A tyrosine on a β-strand, flanked by two phenylalanines, is the landmark of this site on the asymmetrical bis(5'-nucleosyl)-tetraphosphatase from Chlamydiia. The design facing it is a 94-residue minibinder. All structures and binding changes here come from computation, not measurement.

Target: MATKKEYSYGIVPLAQLEDGWHVLLVQSHAGHWGFPKGHPDPHETAWEAAQRELFEETGLKVCKLLSDQTFEESFYFKFEGVLIHKTVIYYIAQVAGEVKRMEEEIKAVQWLPLSQAADCITFDQGKNICRQALQIVSEI

Starting binder: GLSEEEREEFVEDIALIIPSFANLGPEEIEDVVKEMYEKYGIDYDEEEFEKFLKELKEIVKLYKKDKKEAKKQLKELGEKYGAPYYEEIVEKLQ

Modelled complex:
Amino acid sequence: MATKKEYSYGIVPLAQLEDGWHVLLVQSHAGHWGFPKGHPDPHETAWEAAQRELFEETGLKVCKLLSDQTFEESFYFKFEGVLIHKTVIYYIAQVAGEVKRMEEEIKAVQWLPLSQAADCITFDQGKNICRQALQIVSEI
Amino acid sequence: GLSEEEREEFVEDIALIIPSFANLGPEEIEDVVKEMYEKYGIDYDEEEFEKFLKELKEIVKLYKKDKKEAKKQLKELGEKYGAPYYEEIVEKLQ
């Protein structure tokens, strides 16, 4: 039977420094590098969930959406005998604040030049999202 | 045979399953692929299918290390066993 669908929402967190755009990557305790994300709380919109997860996991807040587009990654996994099709939807946003890592969920954080960050991201779909973010900010 | 819609869904599901379990660990991929064949009503010979699934699992272990070689071997595997829609699946792999 049962393929179940799950959604999470996140933000590709960008900051413009004097030598160019940088992205914050987070590392899960499983060792995977990517962007902050998580499940929505009841009654949250996708955007509300993405902002809350960014703040909870990294301490950062959104200054400005940088695109009308969202980007997604999808994968399957099994949990307690149930096959789950998970989709994560990301917004591209300029962020600000002092990073405060949520140690319970985030093993490490790292700011990287956006032009170089894809190589540090664990999964190919995240690498592609990183390249899309670079293309978006290059058009500003 | 599958309808065109069912074919597209099956191809998309398998093309997502392979990299998913390459990334997360390949240990359940045999069962998951079997579940997908059963979901779409694809007939298979039990003995040949078990061989196919074991070979598939070995190629999936390669996927993270050398995706291009893994894709080549997946195409060869599909041809060897006559796996349904294997060329479309390989083309859609992430």
């Amino acid at each position: 039977m049962a393929t179940k669908k799950e959604y999470s929402y996140g933000i590709v967190p960008l900051a413009q420094l004097e030598d160019g755009w940088h992205v914050l990557l987070v590392q899960s305790h499983a060792g995977h590098w990517g962007f902050p994300k998580g499940h929505p709380d009841p009654h949250e919109t996708a955007w509300e969930a993405a902002q809350r997860e960014l703040f909870e996991e990294t301490g950062l807040k959104v200054c400005k959406l940088l695109s009308d587009q969202t980007f997604e990654e999808s994968f399957y996994f099994k949990f307690e005998g149930v096959l789950i099709h998970k989709t994560v939807i990301y917004y591209i946003a300029q962020v600000a604040g002092e990073v405060k890592r949520m140690e319970e969920e985030i093993k490490a954080v790292q700011w990287l030049p956006l032009s170089q960050a894809a190589d540090c991201i664990t999964f190919d779909q995240g690498k592609n999202i990183c390249r899309q973010a670079l293309q978006i900010v290059s058009e500003i | 045979g599958l309808s065109e819609e069912e074919r597209e869904e099956f191809v998309e599901d398998i093309a997502l399953i392979i990299p998913s379990f390459a990334n997360l660990g390949p240990e359940e991929i045999e069962d998951v692929v079997k579940e997908m064949y059963e979901k779409y009503g694809i007939d298979y010979d039990e003995e040949e299918f078990e061989k196919f699934l074991k070979e598939l699992k070995e190629i999936v272990k390669l996927y993270k290390k050398d995706k291009k070689e893994a894709k080549k071997q997946l195409k060869e595997l599909g041809e060897k066993y006559g796996a349904p829609y294997y060329e479309e699946i390989v083309e859609k792999l992430q």

That tyrosine is target Y76. From binder helix 1, D13 hydrogen-bonds to it, S20 bonds to its backbone, and L16, I17 and F21 pack against it. Helix 2 adds M36 and runs past target K78 and L83. Each mutant is built on, and compared with, the best design so far, the incumbent.

E35F is predicted to improve binding. The helix 2 glutamate forms a salt bridge with target K78, whereas the phenylalanine rests against target M1, T3 and L83, and binder E28 takes over the bridge. The gain plausibly comes from covering nonpolar surface while the lysine keeps a partner. This mutant becomes the incumbent.

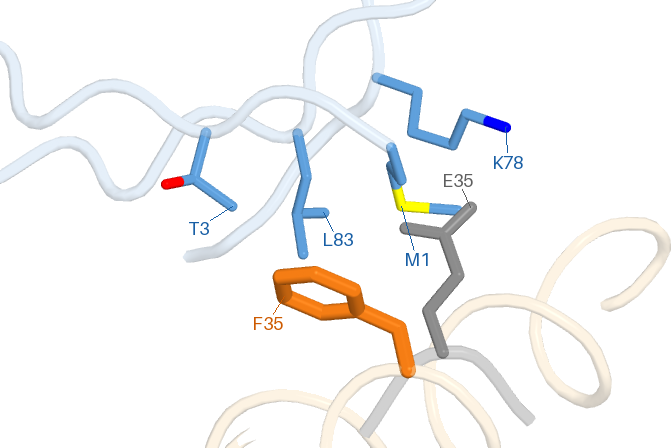
E35F with target M1, T3, K78 and L83, showing the old side chain in gray, the new in orange and target residues in blue. In every panel, a dashed line is a polar contact in that particular model; the text goes by what most predictions agree on, which may be fewer bonds.

F21M/D31M is predicted to impair binding severely, leaving no reliable bound model. Binder F21 lies against target Y76, F77 and L83, while D31 only grazes target M1. Losing the aromatic ring is the likelier cause, though the substitutions are not separated.

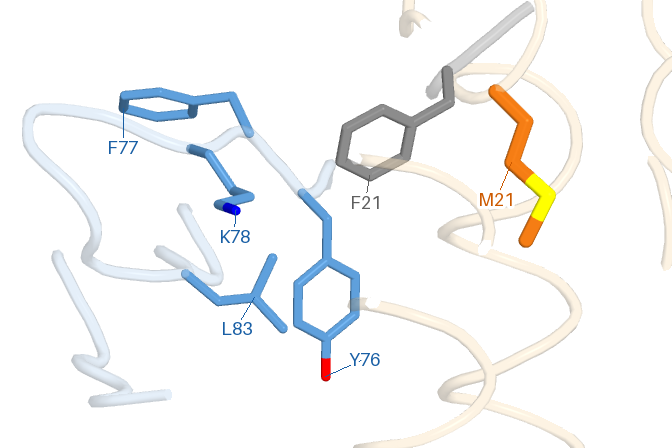
F21M overlaid on the incumbent's pose, with target Y76, F77, K78 and L83.

With L16F/M36E, predicted binding diminishes sharply. Binder L16 fits against target S74, F75, Y76 and H85, and M36 touches Y76; the mutant cannot be placed with confidence. A ring may crowd the leucine's niche, or a carboxylate may pay too much to shed water beside the tyrosine.

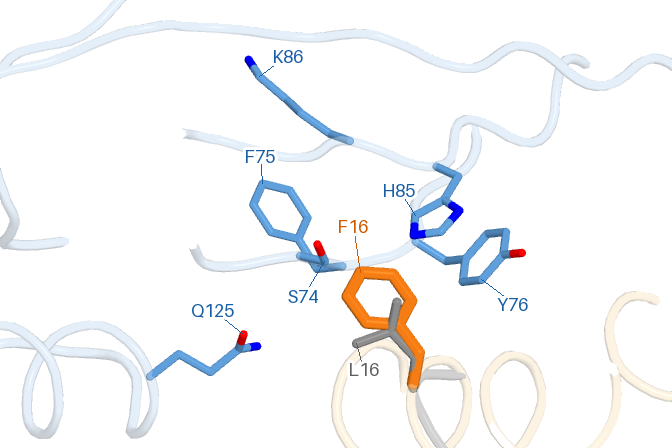
L16F on the incumbent's pose, with target S74, F75, Y76, H85, K86 and Q125.

E28N/D31E boosts predicted binding. Binder N28 stays against target K78 but gives up the salt bridge. E31, a methylene longer than aspartate, now makes that bridge and also packs against target M1, so position 31 may be the better place on helix 2 for the charge. Both substitutions carry forward.

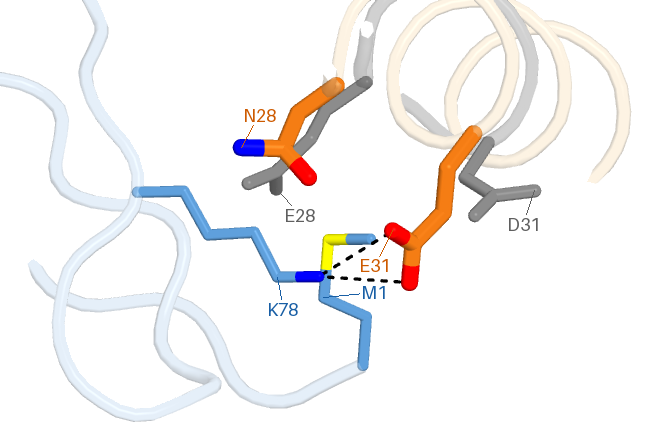
E28N/D31E beside target M1 and K78.

L24G/N28S is expected to diminish binding greatly. In the incumbent, L24 meets target F77 and N28 meets target K78; the mutant has no dependable pose. Both substitutions remove packing surface, and glycine may also loosen helix 1.

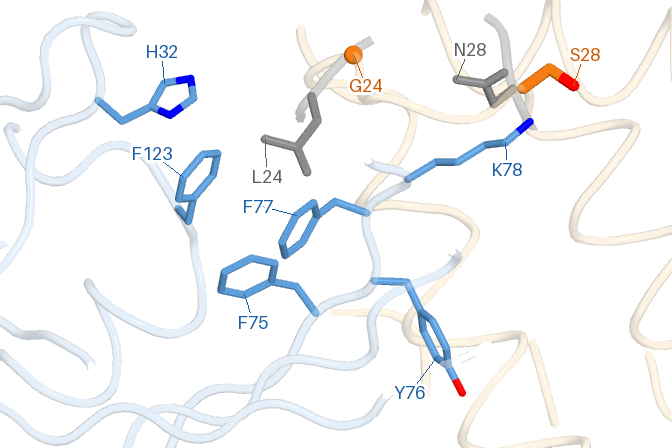
L24G/N28S on the incumbent's pose, with target H32, F75, Y76, F77, K78 and F123.

For L16T/S20L, the prediction is badly impaired binding, with no trustworthy complex. Threonine is shorter and more polar than the leucine lying along target S74 to Y76. At binder position 20, leucine adds bulk and lacks the hydroxyl for bonding to the target Y76 backbone. Either could be responsible.

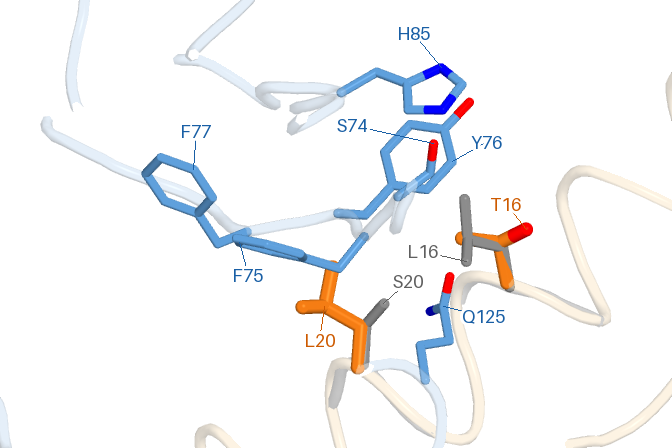
L16T/S20L on the incumbent's pose, with target S74, F75, Y76, F77, H85 and Q125.

S20Q alone is predicted to impair binding heavily, and its placement is uncertain. Glutamine can form hydrogen bonds, so polarity is apparently not enough. Where helix 1 approaches the backbone of target Y76, there is probably room only for a short side chain.

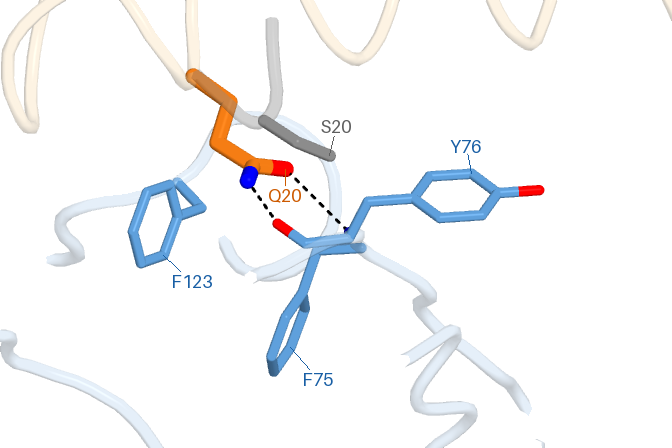
S20Q near target F75, Y76 and F123.

S20V/F35E strongly diminishes computed binding and yields no credible pose. Valine is fairly small but branched, and cannot replace serine's bond to target Y76. Restoring binder E35 also removes the ring from target M1, T3 and L83. The starting design docks with E35, which casts suspicion on valine, although the neighbouring residues have since changed.

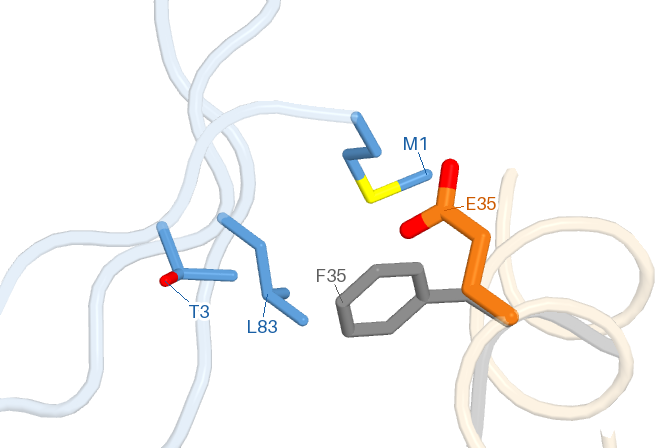
F35E on the incumbent's pose, with target M1, T3 and L83.

P26V/E31M is predicted to impair binding by a wide margin. Binder M31 still touches target K78, but the salt bridge and the contact with target M1 are gone. Binder F21 also leaves target Y76 and F77, and N28 leaves K78. The missing charge is a reasonable explanation, though replacing P26 could shift helix 2 even without steady target contact before or after.

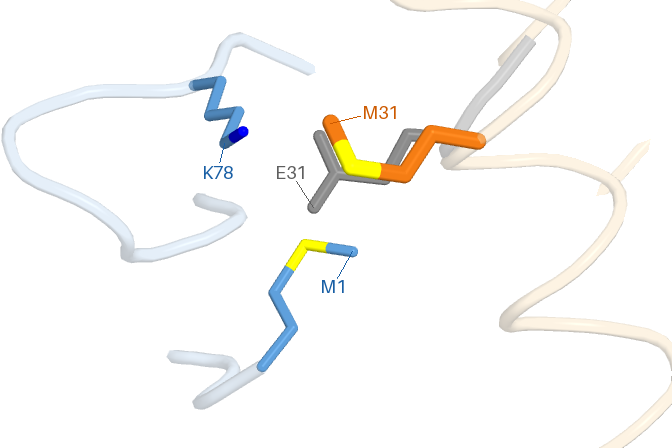
E31M beside target M1 and K78.

Modelled binding is greatly diminished by I17L/E31R, with no well-defined complex. Arginine puts a positive charge where binder E31 pairs with target K78, so repulsion is likely. Reshaping binder I17, which leans on target Y76, may add to the cost.

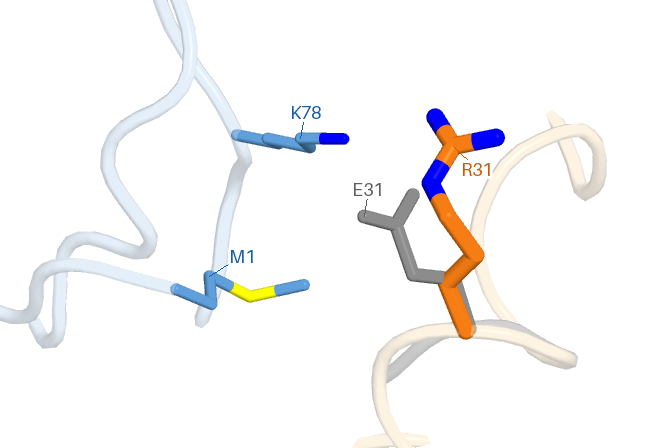
E31R on the incumbent's pose, with target M1 and K78.

N23L leaves predicted binding essentially unchanged. Either side chain reaches from helix 1 to target loop residue F123. Elsewhere, binder D13 gains packing against target Y76 while L24 loses target F77, changes that may cancel out. The incumbent keeps N23.

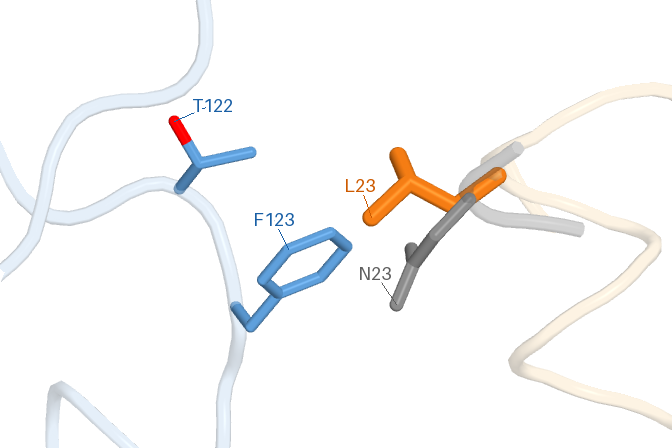
N23L beside target T122 and F123.

D13F/Q94N is predicted to diminish binding steeply, and the binder's position becomes unclear. Phenylalanine cannot reproduce the hydrogen bond from D13 to target Y76, and shortening the binder's terminal glutamine may cost its contact with target Q125.

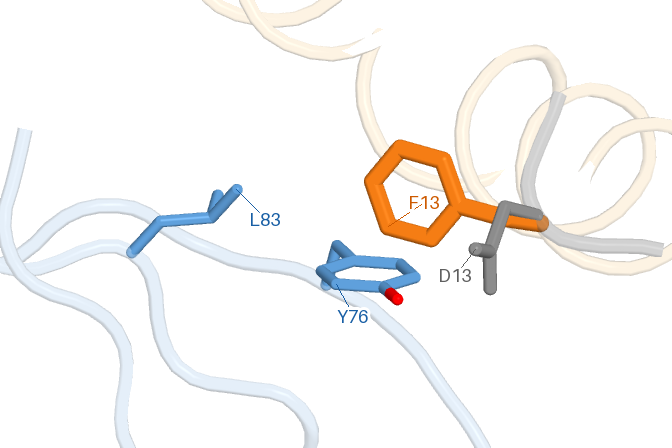
D13F on the incumbent's pose, with target Y76 and L83.

On its own, D13W severely impairs predicted binding, again without a reliable model. A bulky ring replaces the small carboxylate bonded to target Y76. Both aromatics tried here fit the idea that this spot needs a compact polar partner, though crowding and the lost bond cannot be told apart.

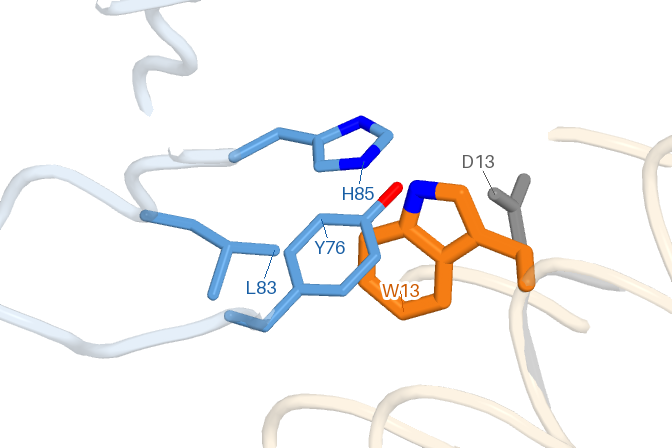
D13W on the incumbent's pose, with target Y76, L83 and H85.

L16R/F35S is expected to impair binding drastically, and no convincing pose emerges. Arginine brings length and charge to the leucine's niche by target F75 and H85, while serine is probably too small to cover target M1, T3 and L83. Their shares of the loss are unknown.

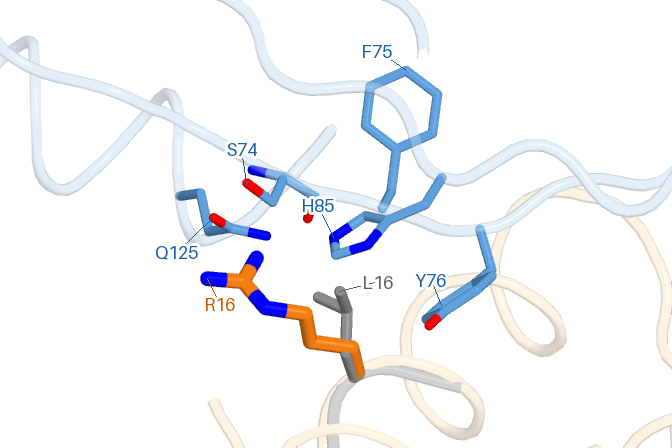
L16R on the incumbent's pose, with target S74, F75, Y76, H85 and Q125.

Predicted binding diminishes greatly with V32F. The helix 2 valine sits against target L83, whereas the mutant has no settled placement. Both side chains are hydrophobic, so the ring is probably too large for this spot.

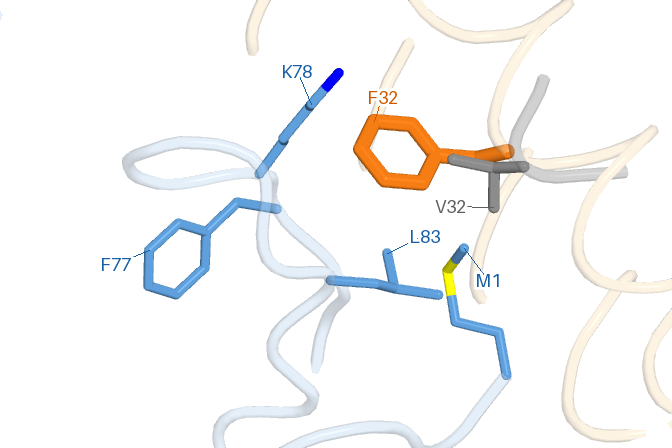
V32F near target M1, F77, K78 and L83.

P19E/L24R is predicted to boost binding greatly. Binder position 24 trades target F77 for F75 and F123, aromatics that suit arginine's long chain and flat, charged tip. Binder N23 now packs against target D124 and hydrogen-bonds to its side chain and backbone. These gains seem to outweigh losing binder F21's contact with target F77 and binder K67's salt bridge to D124. Neither P19 nor E19 steadily touches the target, but removing proline may relax helix 1, so the credit belongs to the pair. Both are kept.

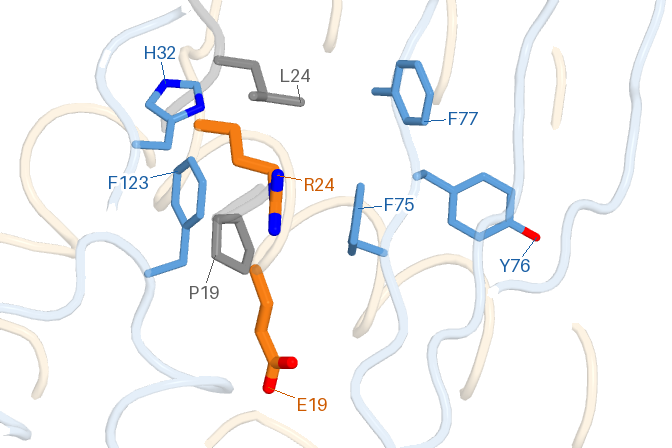
P19E/L24R with target H32, F75, Y76, F77 and F123.

The best design overall carries P19E/L24R/E28N/D31E/E35F. It has a confidently modelled interface and is predicted to bind far better than the start.

Final binder: GLSEEEREEFVEDIALIIESFANRGPENIEEVVKFMYEKYGIDYDEEEFEKFLKELKEIVKLYKKDKKEAKKQLKELGEKYGAPYYEEIVEKLQ

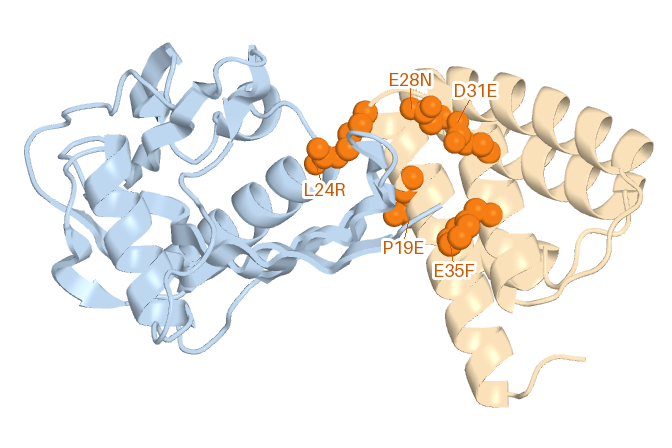
The whole final complex, with the target pale blue, the binder pale orange and side chains that differ from the start as orange spheres.

The predictions favor a binder that closely surrounds target Y76: a compact hydrogen-bonding residue at 13, serine at 20 to reach the strand backbone, and nonpolar packing from L16, I17, F21 and M36, although these hydrophobic residues are only tested in double mutants. On helix 2, they favor a glutamate at 31 for target K78, a small hydrophobe at 32 for target L83, and an aromatic at 35 over target M1, T3 and L83. Toward the end of helix 1, they favor N23 bonding to target D124 and arginine at 24 against target F75 and F123, together with glutamate in place of proline at 19. They argue against extra bulk at binder positions 13, 20 and 32 and, less directly, against replacing L16, trimming 24 to glycine, or removing or reversing the charge at 31.